# Minibinder substitutions against a membrane-bound protein

Target sequence (membrane-bound protein, possibly a single domain): MNNSNQQALLKLQEIESTLQERENSAAELKKVVDELKGIVQDIDKKMAISEEKQSHLFYRIEHLEQELEDLEAKDEKGDDRQRKLVENALMVVLGGLISYIFSLASKH

Starting binder sequence: SPDPILEGYKQYLSIAKKNKRNSKKQLKRLKERKKEVEEEGGEGAEEEVEEIERQIEDTKNIIDAYERLIDWYERLIAMRERRNQ

Backbone model:
């Protein structure tokens, strides 16, 4: 496991801790962050991931972390648009994971 | 579309299911090829079987990854549909 992967997992854990201190307004986002963290950990354990592809995954994860932080700041103001933006970002990251897995399958 | 995020989730779920099905077809082909090589035998058969076994393991891991993504999308879809009601 390289240093960039470890740093991304640590940042996801940090966001998870912040969300745990918030009540129901953050519960759905926490579930998404926990599940994304699990997917990244499983990929890291089962697959040799090139450094370039790892950087792309962690770039997308870092964008999710920033958008979750922005949502937390705006959630005190009741902004459903921000929640939809985070959900779009998750759709993009998961689409990237699907493409990454397909690329691995195609190398056989 | 009244909910483009929900539609996006459904589109990616469909893609993951298709890719999983294709990987399962590949797994079946690899298992059939392994049996054919084992029954025919000959020079190099043991090395070819070992390579096929590595490909089988990789394909199983890929199927497992798709299953996790499918489950995640299905839960996100369910949560969003409940919230829209």
């Amino acid at each position: 496991m390289n240093n960039s992967n470890q740093q991304a997992l640590l940042k996801l854990q940090e966001i998870e801790s912040t969300l745990q201190e918030r009540e129901n307004s953050a519960a759905e986002l926490k579930k998404v962050v926990d599940e994304l963290k699990g997917i990244v950990q499983d990929i890291d354990k089962k697959m040799a991931i090139s450094e370039e592809k790892q950087s792309h995954l962690f770039y997308r994860i870092e964008h999710l972390e920033q958008e979750l932080e922005d949502l937390e700041a705006k959630d005190e103001k009741g902004d459903d648009r921000q929640r939809k933006l985070v959900e779009n970002a998750l759709m993009v990251v998961l689409g990237g994971l699907i493409s990454y897995i397909f690329s691995l399958a195609s190398k056989h | 579309s009244p909910d483009p995020i929900l539609e996006g989730y459904k589109q990616y779920l469909s893609i993951a299911k298709k890719n999983k099905r294709n990987s399962k077809k590949q797994l079946k082909r690899l298992k059939e090829r392994k049996k054919e090589v084992e029954e025919e035998g000959g020079e190099g058969a043991e090395e070819e079987v070992e390579e096929i076994e590595r490909q089988i393991e990789d394909t199983k891991n890929i199927i497992d990854a798709y299953e996790r993504l499918i489950d995640w999308y299905e839960r996100l879809i369910a949560m969003r549909e409940r919230r829209n009601q």

All structures and outcomes were computed rather than measured, so every effect on binding is a prediction.

## Trial 1: R75Y

Predicted binding was reduced after R75Y, which replaced a charged side chain in the binder's second helix with an aromatic one. Neither design could be placed reliably on the target, so contacts could not explain the difference. The starting design remained the reference, meaning the best design so far.

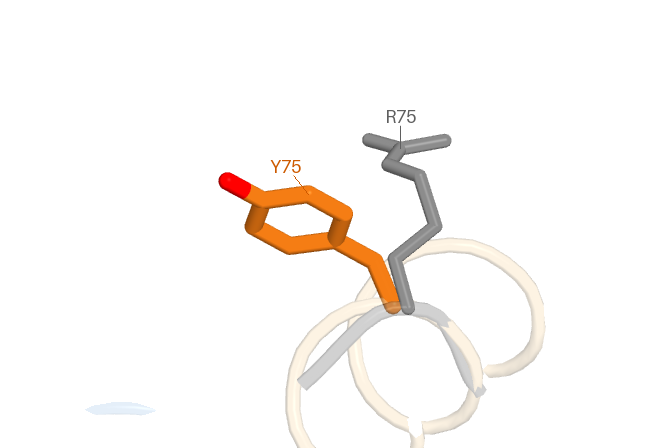
R75Y in superposed designs, with no target residue near enough to draw; close-ups show old side chains in gray, new ones in orange and target residues in blue. In every panel, a dashed line is a polar contact in that particular model; a bond that most other predictions lack is treated as absent in the text.

## Trial 2: Y12N

Y12N, in the first helix, was a predicted gain for binding. The binder now adopted a well-defined pose, with N12 against target I98. The smaller side chain may have let this helix approach the target more closely, although there were no reliable contacts for Y12 to compare. This variant became the reference.

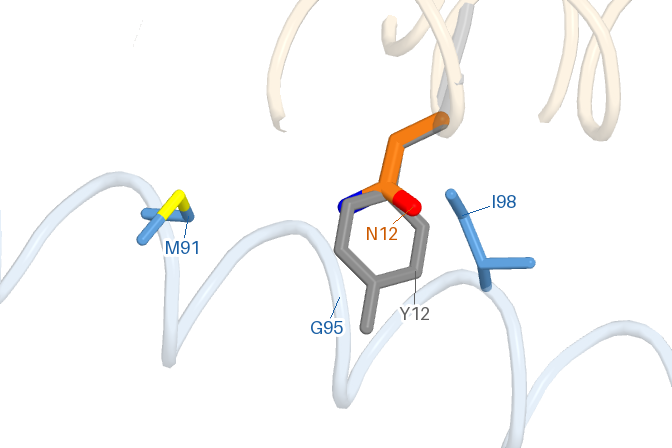
Y12N in superposed designs, with target M91, G95 and I98.

## Trial 3: M79I

With M79I in place, predicted binding fell sharply. In the second helix, M79 had rested against target E65, L68 and E69, whereas the variant had no dependable pose. Isoleucine is also hydrophobic, but it is shorter and branches near the backbone, so methionine's reach and flexibility may have mattered. The reference was retained.

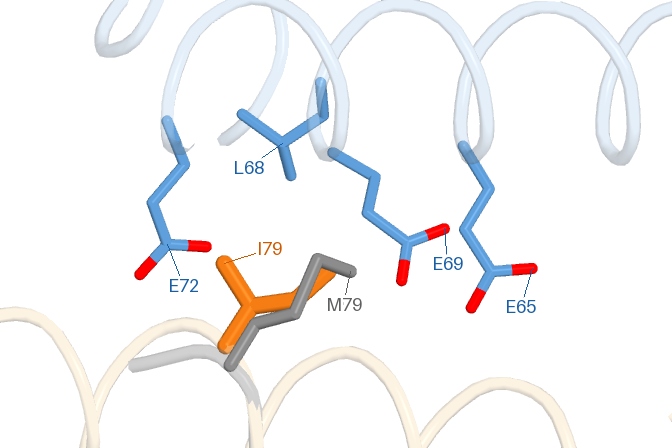
M79I overlaid on the reference pose, with target E65, L68, E69 and E72.

## Trial 4: Y9R, I15M, M79W and R80Q

Together, Y9R, I15M, M79W and R80Q appeared to hurt predicted binding severely. In the reference, binder Y9 lay against target M91, I15 grazed I98, M79 met E65, L68 and E69, and R80 formed a salt bridge with E87. The variant's placement was uncertain. Lost charge pairing and added bulk at position 79 were possible causes, but could not be separated. The set was discarded.

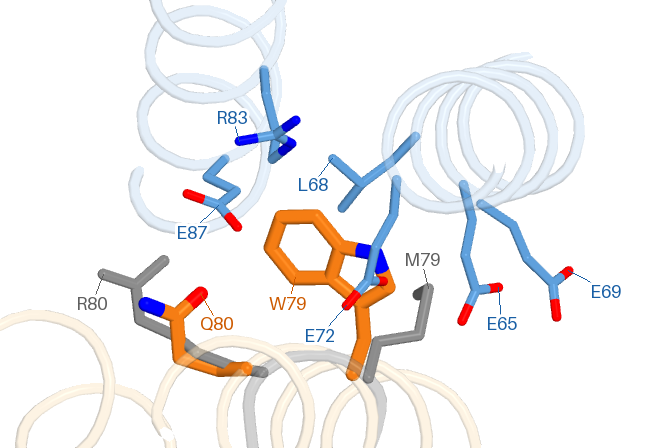
M79W and R80Q overlaid on the reference pose, with target E65, L68, E69, E72, R83 and E87.

## Trial 5: L69I, L76Y, M79F and R80Q

Carrying L69I, L76Y, M79F and R80Q, the binder was predicted to interact far more weakly than the reference. Binder L69 had nestled among target L94, L97, I98 and I101, while L76 lightly touched E65, L68, L90 and L94. The substitutions reshaped both side chains, put a ring at position 79 and removed the charge that paired with target E87. No reliable pose remained to identify the cause, and none was kept.

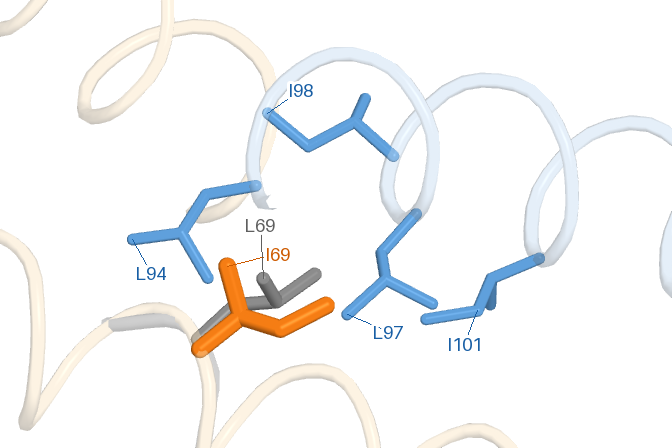
L69I overlaid on the reference pose, with target L94, L97, I98 and I101.

## Trial 6: Y66F

Predicted binding was greatly reduced after Y66F. In the second helix, Y66 had leaned on target I101 and hydrogen-bonded to the backbone of F102. Phenylalanine lacks only the hydroxyl, so the loss of a defined pose suggested that this group helped to position the binder. Y66 was retained.

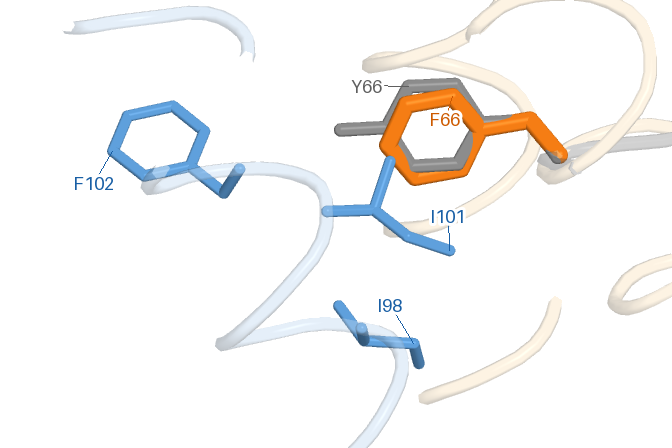
Y66F overlaid on the reference pose, with target I98, I101 and F102.

## Trial 7: L76F

L76F amounted to a large predicted loss for binding. Binder L76 had only brushed target E65, L68, L90 and L94, yet the variant could not be placed with confidence. Light contact evidently did not guarantee spare room, and a rigid ring may have fitted poorly between the two target helices. L76 was retained.

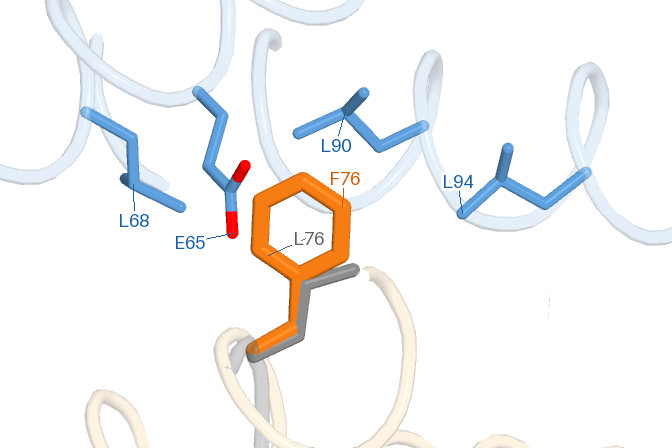
L76F overlaid on the reference pose, with target E65, L68, L90 and L94.

## Trial 8: Y66N, R68E, L69F and L76I

With Y66N, R68E, L69F and L76I in place, predicted binding dropped steeply and the pose became uncertain. The set removed the binder's ring beside target I101, reversed the charge of a residue lying on target F58, and reshaped two leucines facing the hydrophobic surface around target L94. Any of these could have contributed, and the reference stood.

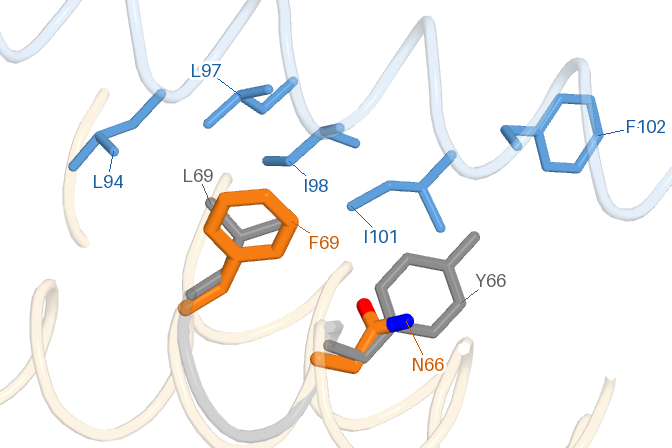
L69F and Y66N overlaid on the reference pose, with target L94, L97, I98, I101 and F102.

## Trial 9: G42D, D64E, W72I and Y73L

In the models, G42D, D64E, W72I and Y73L together helped binding greatly. Binder W72 had contacted target F58, I61 and L94 and hydrogen-bonded to E62, whereas I72 sat against L64, E65, L68 and L94. Binder Y73 had touched target L94 and I98 and bonded to the G95 backbone, while L73 kept only L94. The longer binder E64 reached target F58, and loop position 42 made no consistent contact before or after.

The pose shifted, bringing binder I5 against target E87 and N88, and binder Y9 against E87. Binder L69 left target L94, and binder R75 lost its contact with E65 and its salt bridge to E62. Replacing two large aromatics with compact aliphatic side chains may have let the helices seat better, but no substitution was isolated. All four joined Y12N in the new reference.

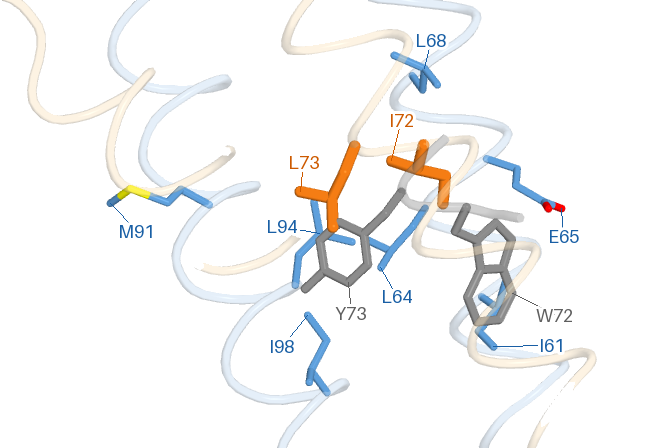
W72I and Y73L with target I61, L64, E65, L68, M91, L94 and I98.

## Trial 10: L73V

Carrying L73V, the binder roughly matched the reference in predicted binding. Valine preserved the contact with target L94, and binder D58 gained a hydrogen bond to target H108. A smaller aliphatic side chain apparently sufficed here, but offered no advantage, so L73 stayed.

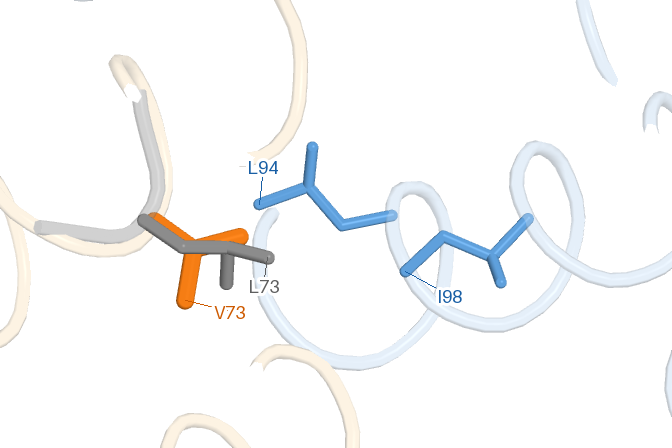
L73V with target L94 and I98.

## Trial 11: M79R

Predicted binding was reduced after M79R. Binder M79 had lain against target L71, E72 and D75. In a shifted pose, arginine instead formed salt bridges with target E28 and E87, hydrogen-bonded to S25 and touched L29, while approaching the like-charged target R83. Binder D58, N61 and I62 moved onto target K46 and M47, and the hydrogen bonds from D58 and N61 to target Q54 disappeared. The new charge pairs apparently did not compensate for the original fit, and M79 was kept.

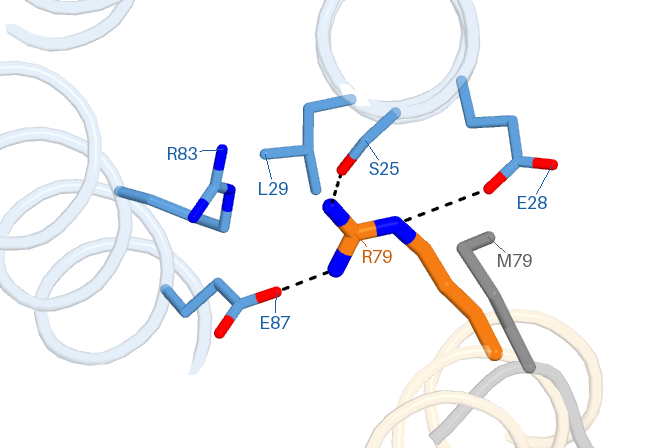
M79R in superposed designs, with target S25, E28, L29, R83 and E87.

## Trial 12: R54Y, A65S, R75K and R80N

The combination of R54Y, A65S, R75K and R80N was a large predicted loss for binding. Binder A65 had fitted against target F58 and I101, but the more polar serine only grazed I43 and I101. Binder K75 retained neither arginine's contact with target L68 nor its salt bridge to E72, and N80 could not pair by charge with target E87. Position 54 made no lasting contact in either design. The binder shifted toward target E35, I39 and M47, losing its bonds to Q54. The set was rejected.

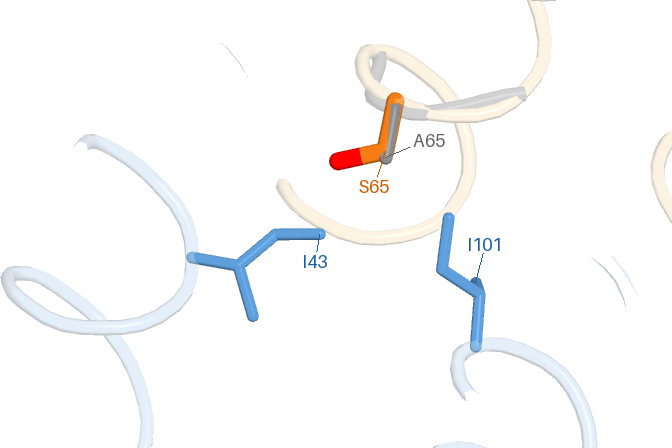
A65S in superposed designs, with target I43 and I101.

## Trial 13: N12E, N19G, Q26K and K35E

With N12E, N19G, Q26K and K35E in the first helix, predicted binding stayed about level. Binder N12 had touched target I98 and hydrogen-bonded to the M91 backbone. E12 bonded to the G95 backbone instead and lay along M91, L94, G95 and I98. Binder G19 gave up faint contacts with target I98 and F102, K26 brushed A105 and H108, and position 35 remained out of contact.

Binder Y66 also lost its hydrogen bond to target F102, suggesting that this bond was dispensable or compensated for in this variant. The reference was unchanged.

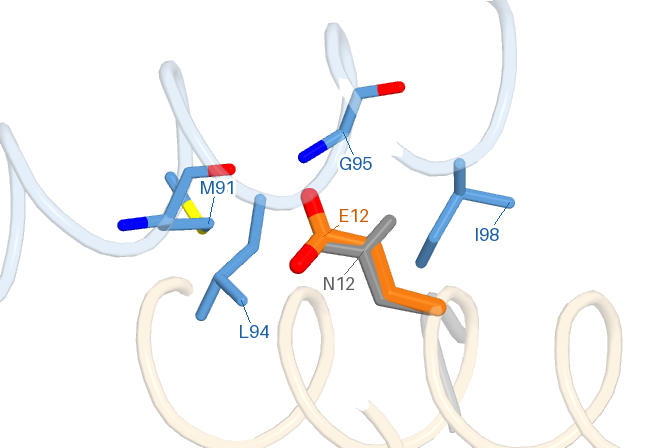
N12E with target M91, L94, G95 and I98.

## Trial 14: Y9F, L73I, R75V and R82E

As a group, Y9F, L73I, R75V and R82E appeared to hurt predicted binding. Binder F9 touched target E87, L90, M91 and L94 but lacked tyrosine's hydrogen bond to the E87 backbone, while I73 still met L94. Binder V75 and E82 lost the arginines' salt bridges to target E72 and D75, respectively. The pose moved toward target K46 and M47 and away from Q54. Broader hydrophobic contact apparently did not offset the polar losses, and the set was dropped.

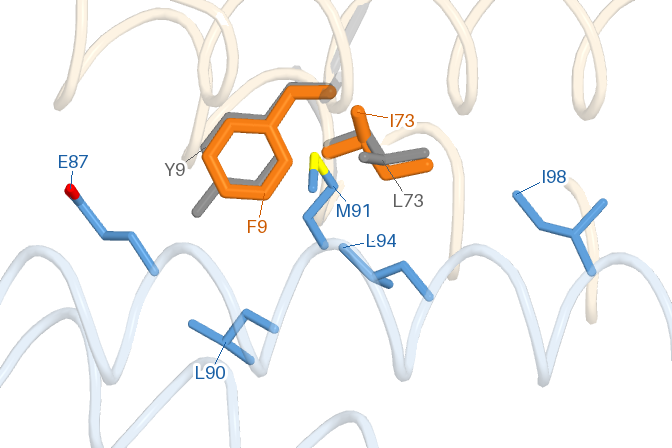
Y9F and L73I in superposed designs, with target E87, L90, M91, L94 and I98.

## Trial 15: G8L

Carrying G8L, the binder formed a weaker predicted interaction than the reference. Leucine made fuller contact with target M91 than glycine had, but binder I5 and Y9 no longer packed against target E87. The added bulk may have propped the start of the first helix away from the target. G8 was retained.

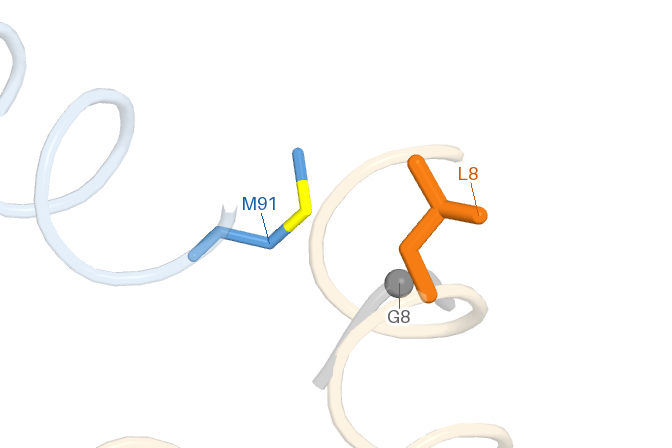
G8L with target M91.

## Trial 16: R68I

Predicted binding was greatly reduced after R68I. Binder R68 had stretched across target F58 and I61 and formed a salt bridge with E65. Isoleucine instead touched target I39 in a shifted pose that lacked the Q54 hydrogen bonds. Arginine probably suited this site because its long aliphatic stem could cover hydrophobic residues while its tip reached an acid. R68 was retained.

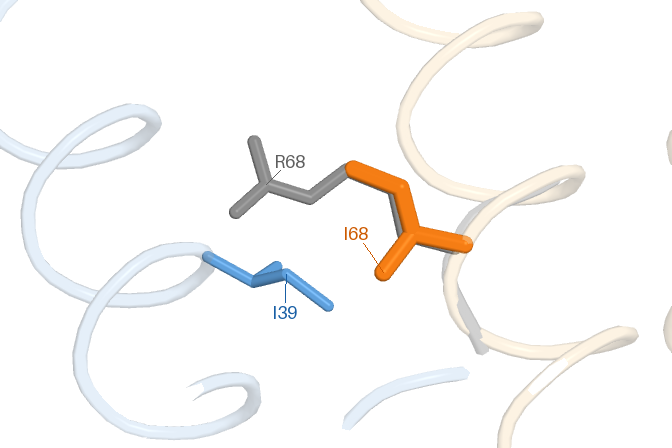
R68I in superposed designs, with target I39.

## Trial 17: Y9S, A65V, L69M and R80M

Y9S, A65V, L69M and R80M added up to a large predicted loss for binding. Binder S9 only skimmed target M91, and V65 exchanged target F58 for I43 while keeping I101. Binder M69 held target L97 and I98 but lost I61 and I101, and M80 touched target E87 without a salt bridge. The pose again shifted away from target Q54 and F58. The individual contributions were unresolved, and none was carried forward.

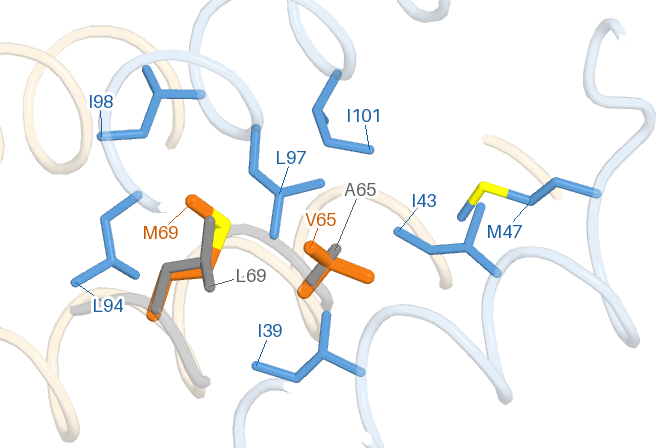
L69M and A65V in superposed designs, with target I39, I43, M47, L94, L97, I98 and I101.

## Trial 18: Y9Q, R68Q, L73H and R80H

With Y9Q, R68Q, L73H and R80H in place, predicted binding fell markedly. Binder Q9 kept target M91 but lost E87, and H73 remained against L94. Binder Q68 moved to target I39, and H80 scarcely reached E87, so the salt bridges to target E65 and E87 were gone. The shift toward target K46 and M47 resembled earlier ones, consistent with these charge pairs helping to hold the pose. The reference was retained.

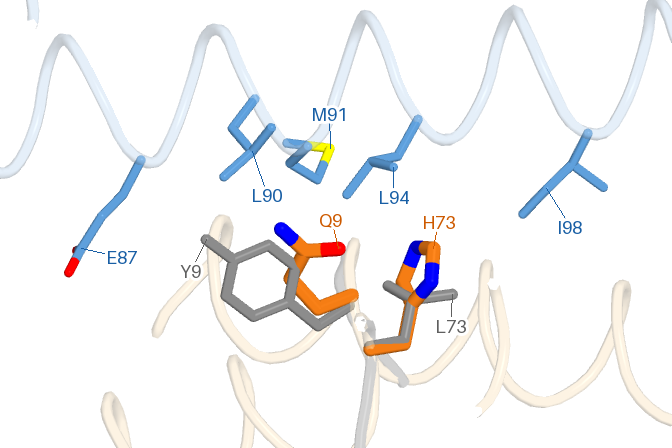
Y9Q and L73H in superposed designs, with target E87, L90, M91, L94 and I98.

## Trial 19: Y9K, M79Y, R82H and R83W

The set Y9K, M79Y, R82H and R83W appeared to hurt predicted binding severely. Binder K9 gained a salt bridge to target E87 but lost M91. Binder R82 had paired with target D75, and binder R83 with D75 and D80, despite lying near the target's own R83. After substitution, H82 had no stable contact, while Y79 and W83 only grazed the region around target E21. Losing this charged anchor may have driven the shift in pose, and the set was discarded.

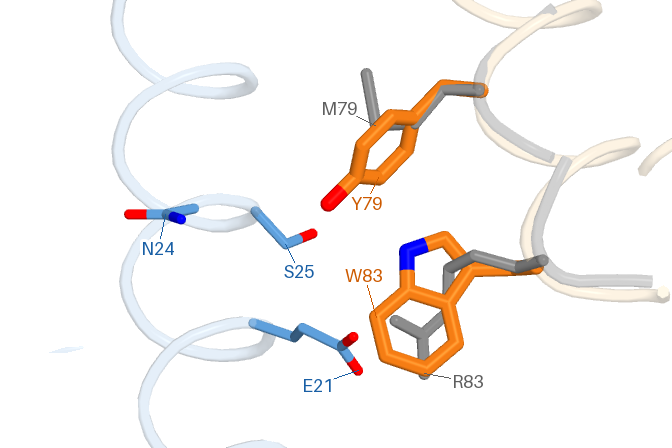
M79Y and R83W in superposed designs, with target E21, N24 and S25.

## Final design and the target's preferences

The best design was that of trial 9, carrying Y12N, G42D, D64E, W72I and Y73L. It had a confidently modelled interface and far better predicted binding than the starting design.

Final binder sequence: SPDPILEGYKQNLSIAKKNKRNSKKQLKRLKERKKEVEEEGDEGAEEEVEEIERQIEDTKNIIEAYERLIDILERLIAMRERRNQ

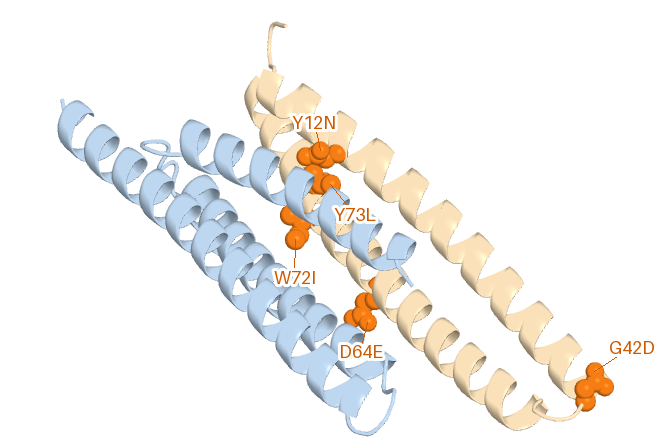
The final complex, with the target in pale blue, the binder in pale orange and side chains that differ from the start as orange spheres.

The predictions favored a second helix presenting compact nonpolar side chains to target F58, I61, L68, L90, L94, L97, I98 and I101. Binder I62, A65, L69, I72, L73 and L76 filled this role, with valine tolerated at 73. Tyrosine was preferred to phenylalanine at binder position 66, and methionine to isoleucine or arginine at 79.

Beside this hydrophobic surface, the models favored binder arginines facing target acids: R68 with E65, R75 with E72, R80 with E87, R82 with D75, and R83 with D75 and D80. Of these pairs, only the first was probed by a single substitution. Binder D58 and N61 hydrogen-bonded to target Q54 in the preferred pose. In the first helix, the predictions favored glycine at 8, tyrosine at 9 and a nonaromatic polar residue at 12, with Y9 tested only in combinations.

The predictions disfavored added bulk at binder position 8, aromatic rings at 12 and 76, and removal of the interface arginines. They also argued against gaining local contacts at the cost of displacing the binder from target Q54 toward K46 and M47.